# Nanobody substitutions against a DUF6894 domain-containing protein

The target is a DUF6894 domain-containing protein from *Bradyrhizobium*.

Target sequence: MTRYYFDLVDDDGLFLDEEGLELADFRAAQVEAAKSLADMARDATYESGSSSKRHMAIAVRDDAGPVMHVGFEFGDGGRQQ

Starting nanobody, numbered sequentially along the chain: QVQLVESGGGSVQAGGSLRLSCAASGSSISTYGMAWFRQAPGKGREGVAVIGDDAYYADAVKGRFTISQDNAKNTLYLQMNSLKPEDTAMYYCAALRYKNMGLLGLQSTLVDYWGQGTQVTVSS

Backbone model:
Amino acid sequence: MTRYYFDLVDDDGLFLDEEGLELADFRAAQVEAAKSLADMARDATYESGSSSKRHMAIAVRDDAGPVMHVGFEFGDGGRQQ
Amino acid sequence: QVQLVESGGGSVQAGGSLRLSCAASGSSISTYGMAWFRQAPGKGREGVAVIGDDAYYADAVKGRFTISQDNAKNTLYLQMNSLKPEDTAMYYCAALRYKNMGLLGLQSTLVDYWGQGTQVTVSS
């Protein structure tokens, strides 16, 4: 069991995880970060047109420092009227 | 913006049950991820359960607590069964900045709106 911290970066700024989650291993931490990010990306697509969030990322740390970073950029492809 | 008011706290013997309610006003809770946090004396605030499209729980309460919501009543619930003295804490209703983050929603820094809290005391 290792404690992993999941910092959020979005268009509004950086939100540091001060609590963390006790997880079995790095793979479990990867699954949690990817699952959360996928849900956030899906939810962002339900808003009409370009919405408030274009970039979201999760930076995963353990007590020794950074261990992974996963993110997405949601662009409109430049087709705005 | 949303206002959150908790109720249903009280004293109970170990092994007992309580159901907490959180009445929301100002906005529909269906647009937020909703969560319960708790804070024991001398400790930091910790996440207990979170619900968006699905529900997720801290390990310490998994199998004993159930988070649910009634969108028509704009109310969030926490059913707490098999209560232990370790569950003694002030319980807070919270509305999160993201609706669906799974267990990552149990971070206090992602809370936009807090309730005032309701005390739960479990005696041995």
């Amino acid at each position: 069991m290792t404690r992993y911290y999941f910092d959020l970066v979005d268009d509004d700024g950086l939100f540091l995880d001060e609590e963390g989650l006790e997880l079995a291993d790095f793979r479990a931490a990867q699954v949690e970060a990817a699952k959360s990010l996928a849900d956030m990306a899906r939810d962002a697509t339900y808003e009409s047109g370009s919405s408030s969030k274009r970039h979201m990322a999760i930076a995963v740390r353990d007590d020794a420092g950074p261990v992974m970073h996963v993110g997405f950029e949601f662009g409109d492809g430049g087709r705005q009227q | 913006q949303v206002q959150l008011v908790e109720s249903g706290g009280g004293s109970v013997q170990a092994g007992g049950s309580l159901r907490l309610s959180c009445a929301a006003s100002g906005s529909s809770i269906s647009t937020y991820g909703m969560a319960w946090f708790r804070q024991a004396p001398g400790k930091g605030r910790e996440g207990v359960a979170v619900i968006g499209d699905d529900a997720y729980y801290a390990d310490a309460v998994k199998g004993r607590f159930t988070i649910s919501q009634d969108n028509a009543k704009n109310t969030l619930y926490l059913q707490m069964n098999s209560l232990k003295p370790e569950d003694t804490a002030m319980y807070y209703c919270a509305a999160l900045r993201y609706k669906n983050m799974g267990l990552l929603g149990l971070q206090s820094t992602l809370v936009d709106y807090w309730g005032q809290g309701t005390q739960v005391t479990v005696s041995s």

All structures and binding outcomes here are computed, and none has been checked by experiment.

## Y98F + L103V

The starting nanobody is the first incumbent, the design to beat. In its CDR3, Tyr98 hydrogen-bonds to target Asp10 and rests against Leu8, Met40, Lys53 and Met56, while binder Leu103 grazes target Leu21 and Glu32. The design ranks far worse. It has no reliable bound structure, possibly because phenylalanine lacks the hydroxyl that can engage Asp10.

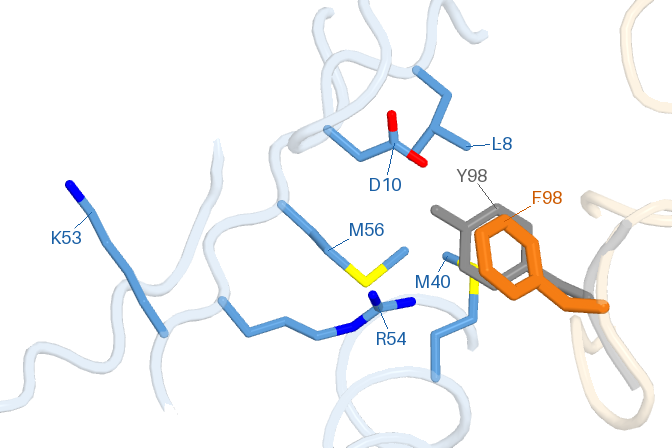
Y98F, with the old side chain gray, the new one orange, and target residues including Leu8, Asp10 and Met40 blue. Only one of the repeated predictions is pictured each time, with dashes for its possible hydrogen bonds; the text goes by what most predictions agree on, which may be fewer bonds.

## Y98K + L103H + L104A

These substitutions extend to binder Leu104, which lies against target strand residues Phe6 and Ile58 and helix residues Glu32 and Ser36. They are predicted to weaken binding greatly. No dependable complex emerges; losing both an aromatic ring and leucine's bulk probably leaves hydrophobic target surface uncovered.

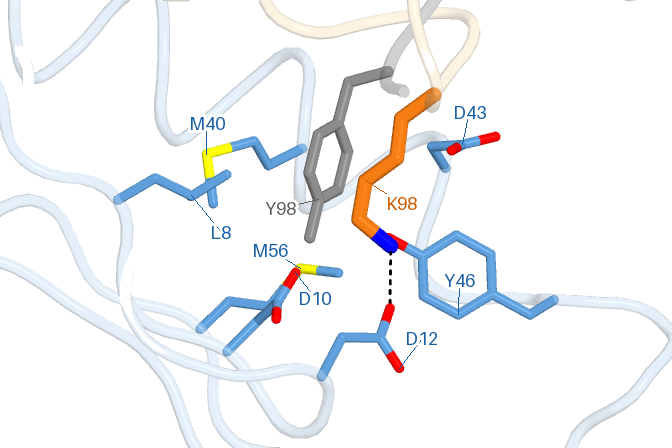
Y98K beside target Leu8, Asp10, Met40 and Met56.

## L103R + L104Y + T109Q

Binder Leu103 and Leu104 change together with Thr109, which hydrogen-bonds to the backbone of target Leu16. The design scores far below the incumbent, and its placement is uncertain. Tyrosine may be too large for the space between target Phe6 and the helix, though its effect is not isolated.

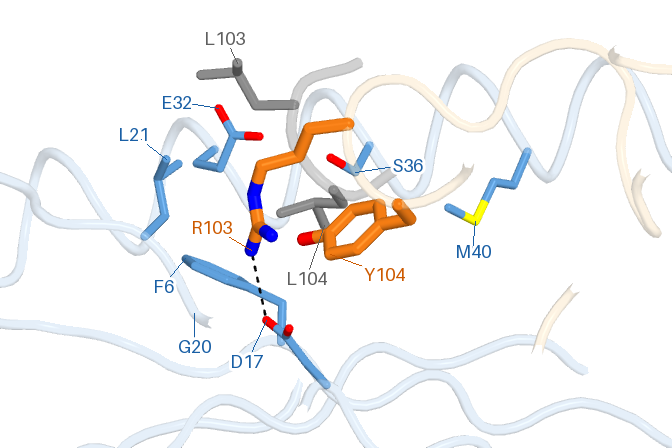
L104Y and L103R near target Phe6, Leu21, Glu32 and Ser36.

## L103F + L104F + S108P

The same leucines become phenylalanines, and proline replaces binder Ser108, whose backbone and side chain hydrogen-bond to target Glu19. By the model, binding is much less likely, with no trustworthy geometry. Proline has neither an amide hydrogen nor a hydroxyl to offer Glu19, and a ring at binder position 104 may add crowding.

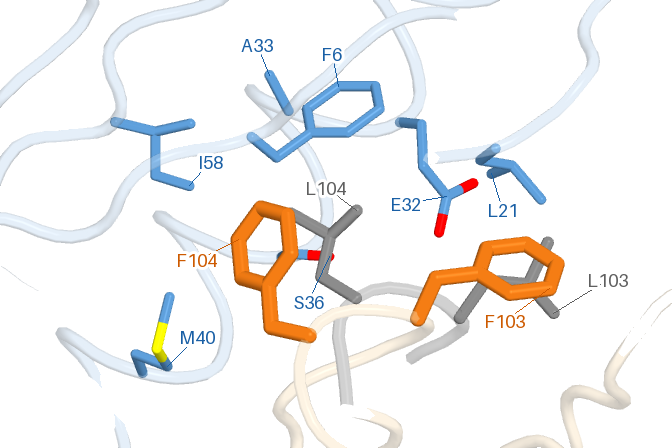
L104F and L103F among target Phe6, Leu21, Glu32 and Ile58.

## M101L + L104I

In CDR3, Met101 touches target Met40 and hydrogen-bonds through its backbone to target Ser36; binder Leu104 spans target Phe6 and the helix. This design ranks better and becomes the incumbent.

Leu101 preserves methionine's interactions. Ile104 narrows its contact to Phe6, while binder Leu103 settles against target Glu32 and binder Thr109 against target Leu16. The new aliphatic shapes may seat the loop better, but neither substitution can be credited alone.

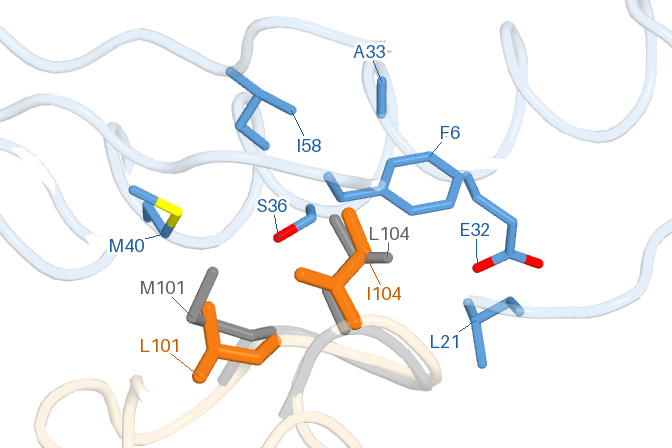
L104I and M101L with target Phe6, Glu32, Ser36 and Met40.

## R97L + Y98D

Binder Arg97 forms salt bridges with target Asp10 and Asp12, touches Phe15 and sits near the like-charged Lys53; binder Tyr98 also bonds to Asp10. Replacing both is expected to reduce affinity sharply. The complex is poorly defined, plausibly because a positive charge disappears and a negative one arrives beside the target's aspartates.

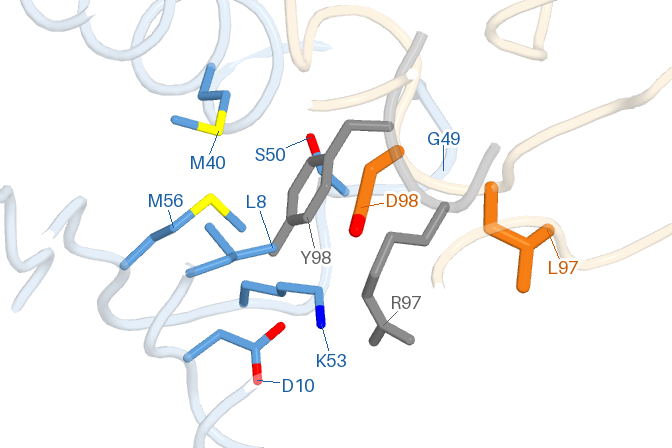
Y98D and R97L near target Leu8, Asp10, Met40 and Lys53.

## I104Q + Q107Y

Binder Ile104 contacts target Phe6, and binder Gln107 hydrogen-bonds to that residue's backbone while touching target Asp17. The design falls far below the incumbent in rank and lacks a credible binding mode. A polar amide probably suits the surface at Phe6 poorly, and tyrosine may not fit nearby.

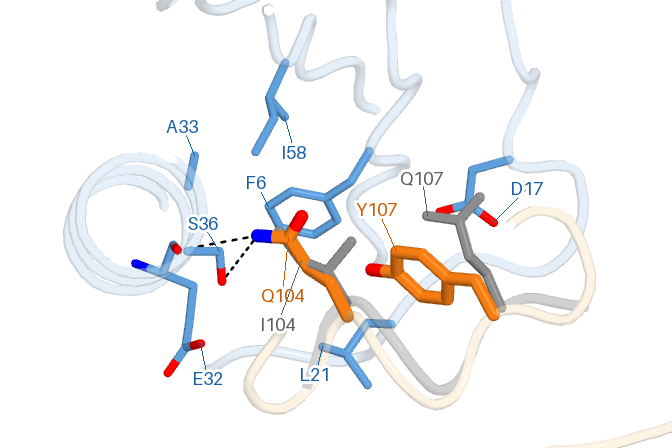
I104Q and Q107Y with target Phe6, Asp17, Leu21 and Glu32.

## R97N + T109D

This pair replaces the binder's salt-bridging Arg97 and its Thr109, which bonds to and lies against target Leu16. Much weaker binding is predicted, without a settled structure. Both substitutions make CDR3 more negative, a likely liability opposite target Asp10, Asp12 and Asp17.

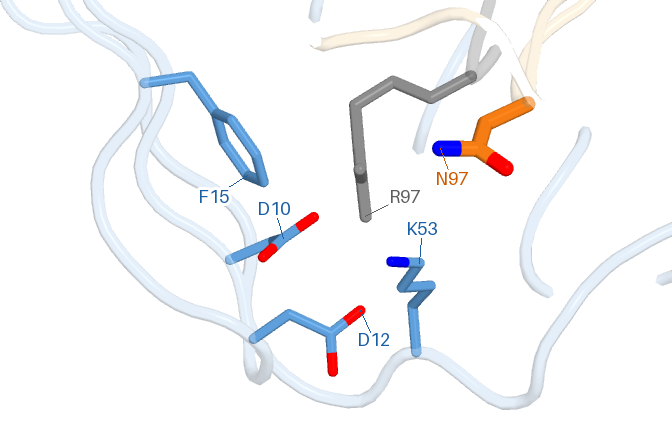
R97N beside target Asp10, Asp12, Phe15 and Lys53.

## Y98K + L103T + L106E

Binder Tyr98, the partner of target Asp10, changes along with binder Leu103, which meets target Leu21 and Glu32, and binder Leu106, which only brushes Leu21. The design ranks far worse and cannot be placed reliably. Loss of the tyrosine is again a suspect, although Glu106 also adds charge against an acidic target.

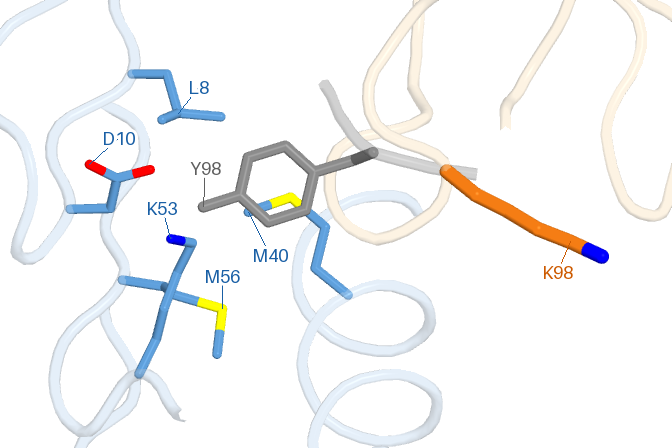
Y98K laid onto the earlier design's pose, with target Leu8, Asp10 and Met40.

## Y56M + S108T + L110I

Tyr56 in CDR2 hydrogen-bonds to target Lys35. In CDR3, Ser108 bonds to target Glu19, and Leu110 covers target Leu8 and Phe15. The design scores below the incumbent.

Thr108 retains the Glu19 bonds, but Met56 finds no stable partner and Ile110 leaves Phe15. Binder Gln107 shifts from target Phe6 and Asp17 to Gly20 and Leu21, and binder Thr109 loses its hydrogen bond. These losses may outweigh the new contacts.

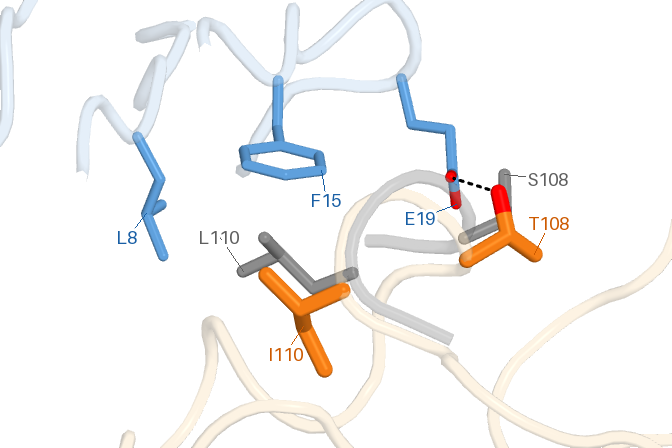
S108T and L110I with target Leu8, Phe15 and Glu19.

## L101I + S108T

Binder Leu101, at target Ser36 and Met40, and binder Ser108, at target Glu19, both become beta-branched. Predicted binding is essentially unchanged, and the incumbent stays. Their interactions persist, with Thr108 fitting more closely against Glu19. Threonine therefore seems tolerated, pointing to Y56M or L110I as the previous design's problem.

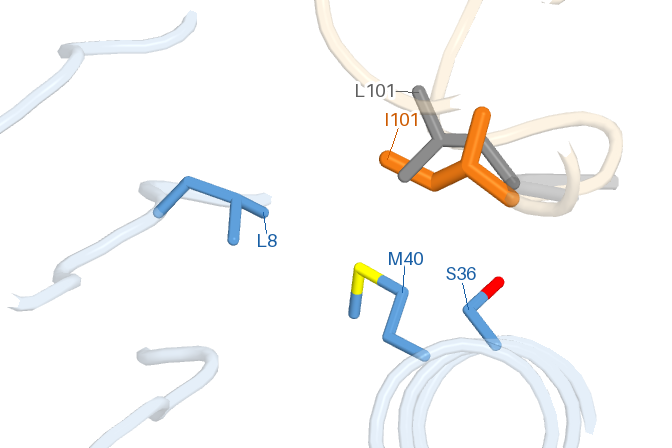
L101I beside target Leu8, Ser36 and Met40.

## N100L + G102S

Along the target helix, binder Asn100 touches Asp39 and hydrogen-bonds to Asp43, while binder Gly102 skims target Lys35. The design is far less likely to bind, by the model.

Leu100 lies against target Arg42 and Asp43 without that hydrogen bond. Ser102 bonds to target Ser36, and the backbone of binder Lys99 to Asp43, but binder Leu101 loses target Met40. A nonpolar group among charges, or a loop displaced by losing glycine, could explain the drop.

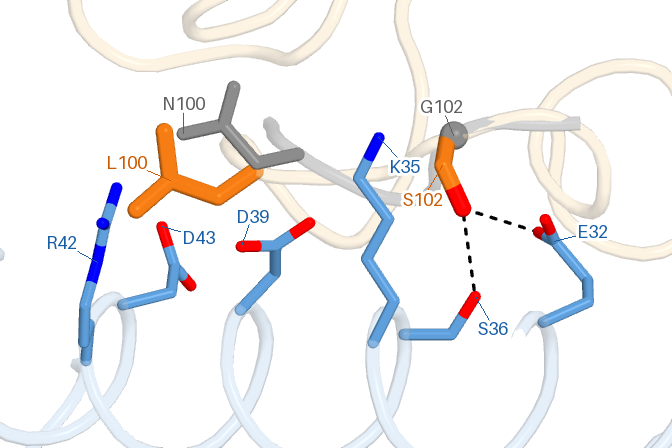
N100L and G102S along target Lys35, Ser36, Arg42 and Asp43.

## I104V + T109Q

Binder Ile104, against target Phe6, is shortened, and binder Thr109, at target Leu16, is lengthened. Affinity is expected to fall. Val104 still reaches Phe6, and Gln109 bonds to the Phe6 backbone while touching target Phe15, Leu16 and Asp17. However, binder Gln107 loses its own bond to that backbone, suggesting competition between the glutamines, and binder Tyr56 releases target Lys35.

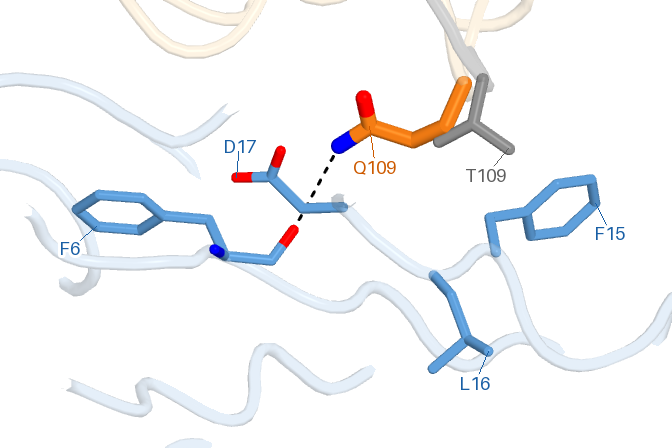
T109Q with target Phe6, Phe15, Leu16 and Asp17.

## L101E + L103F

Binder Leu101 leans on target Met40, and binder Leu103 on target Leu21 and Glu32. With both replaced, the design ranks worse. Phe103 extends to target Leu23, but Glu101 keeps only the backbone bond to target Ser36, and binder Tyr56 loses its hydrogen bond. A carboxylate is probably a poor partner for nonpolar Met40.

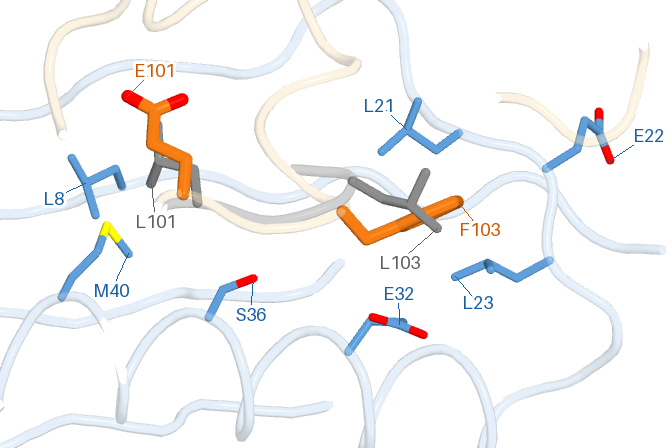
L103F and L101E near target Leu21, Leu23, Ser36 and Met40.

## T109R + L110Y

Larger side chains replace binder Thr109, at target Leu16, and binder Leu110, over target Leu8 and Phe15. The result scores far below the incumbent. No convincing complex is available to explain it, though the added bulk may keep CDR3 from approaching the target strands.

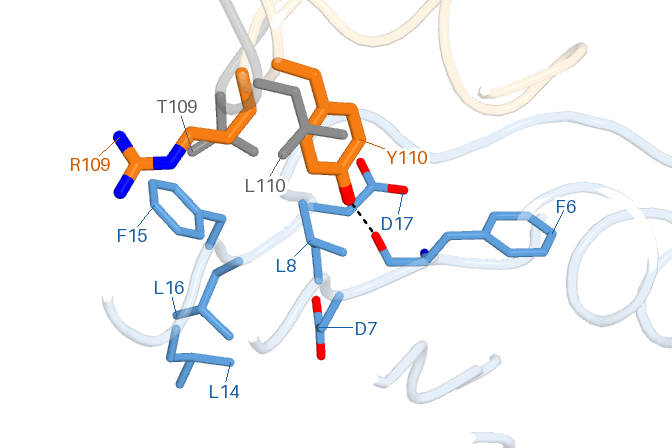
L110Y and T109R beside target Leu8, Phe15 and Leu16.

## N100Y + I104T

Binder Asn100 bonds to target Asp43, and binder Ile104 meets target Phe6. Their substitution is predicted to weaken binding substantially, leaving the bound arrangement unresolved. Tyrosine may be unable to reproduce asparagine's short-reach hydrogen bond, while threonine brings a hydroxyl to a hydrophobic site.

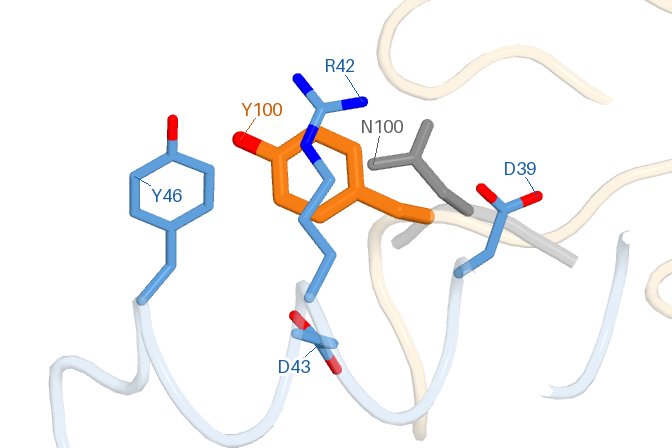
N100Y with target Asp39, Arg42, Asp43 and Tyr46.

## L103R + Q107I

Binder Leu103 contacts target Leu21 and Glu32; binder Gln107 bonds to the target Phe6 backbone and touches Asp17. The pair is expected to enhance affinity, and this design becomes the incumbent.

Ile107 nestles among target Phe6, Asp17, Glu19 and Leu21. Arg103 lies along Glu32 and bonds to it through the binder backbone, without a salt bridge. Broader nonpolar contact and positive charge near an acidic surface may outweigh the hydrogen bonds lost at binder positions 107 and 109. The earlier design containing L103R thus probably suffered from its other substitutions.

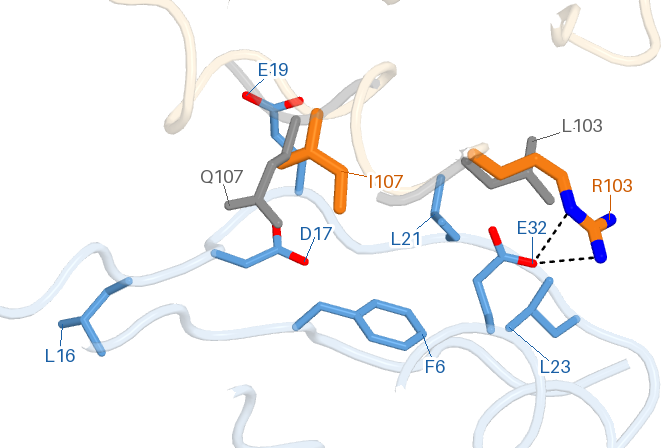
Q107I and L103R among target Phe6, Asp17, Glu19, Leu21 and Glu32.

## D54E + T109N + L110S

Asp54 in CDR2 has no persistent target contact. Binder Thr109 now only touches target Leu16, and binder Leu110 covers target Leu8 and Phe15. The design scores above the incumbent and replaces it.

Asn109 hydrogen-bonds to the backbones of target Phe6 and Phe15 and contacts Leu8, Phe15, Leu16 and Asp17. Glu54 remains unengaged, Ser110 hardly reaches Leu8, and binder Arg97 loses its salt bridges along with its proximity to target Lys53. An amide bridging the target strands is the likeliest benefit, perhaps given room by the smaller Ser110, but no design isolates it.

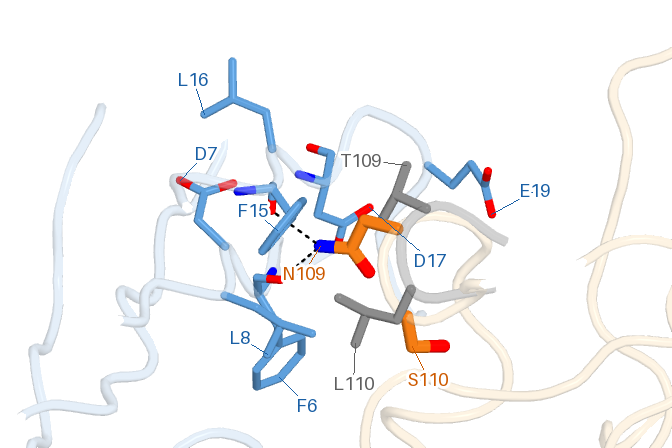
T109N and L110S with target Phe6, Leu8, Phe15, Leu16 and Asp17.

## Y98I + L101Y + G102Y

Binder Tyr98 and Leu101 both touch target Met40 and hydrogen-bond to target Asp10 and Ser36, respectively; binder Gly102 just reaches Ser36. The design ranks far worse.

Met40 stays covered, but both hydrogen bonds disappear. Tyr102 spreads over target Lys35, Ser36 and Asp39, and binder Arg103 gains a salt bridge with target Glu32. These gains apparently cannot replace the lost bonds, and the new rings may displace the loop.

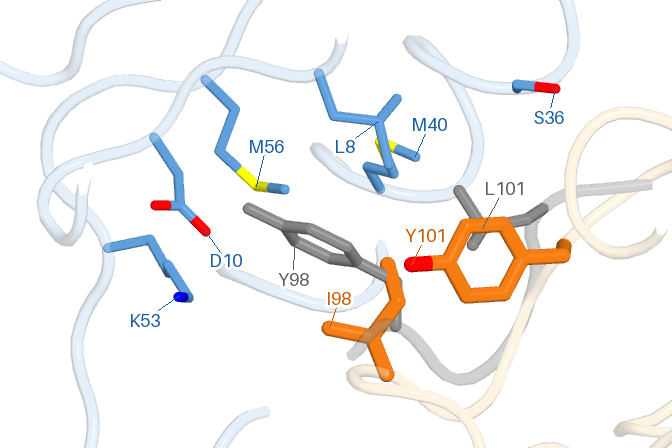
Y98I and L101Y near target Asp10, Ser36 and Met40.

## D54E + M101L + L103R + L104I + Q107I + T109N + L110S

The best design overall carries these substitutions, ranks far better than the starting nanobody and has a confidently predicted interface.

Final sequence: QVQLVESGGGSVQAGGSLRLSCAASGSSISTYGMAWFRQAPGKGREGVAVIGDEAYYADAVKGRFTISQDNAKNTLYLQMNSLKPEDTAMYYCAALRYKNLGRIGLISNSVDYWGQGTQVTVSS

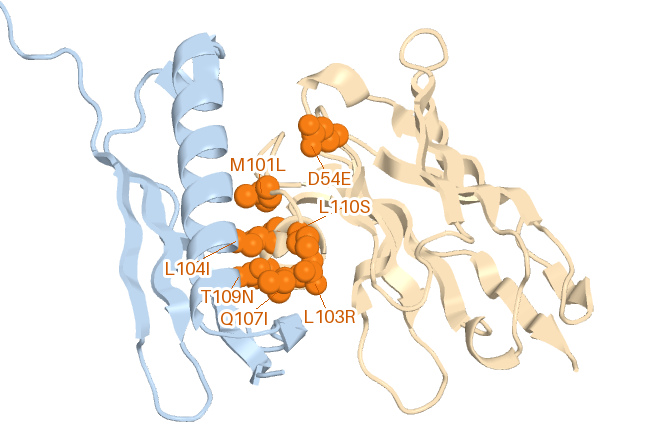
The whole final complex, with the target pale blue, the binder pale orange and side chains that differ from the start as orange spheres.

The predictions favor an interface carried by CDR3, supported by a salt bridge from CDR2 Asp53 to target Arg42. Because substitutions come in groups, individual preferences are inferences. Medium-sized aliphatic side chains suit the hydrophobic sites: leucine or isoleucine at binder position 101 against target Met40, and isoleucine at 104 and 107 around target Phe6.

Around them, the predictions favor well-placed hydrogen bonds: binder Tyr98 to target Asp10, Asn100 to target Asp43, serine or threonine at 108 to target Glu19, and Asn109 to the target backbone. Arginine fits at binder position 103 beside target Glu32, and glycine is best retained at 102, whereas the salt bridges of binder Arg97 appear dispensable.

The binder changes to avoid, by the same predictions, are replacing Tyr98 or Asn100, putting aromatic, polar or smaller residues at 104, adding proline at 108 or bulk at 109 and 110, and introducing acidic side chains into CDR3 opposite this already acidic surface.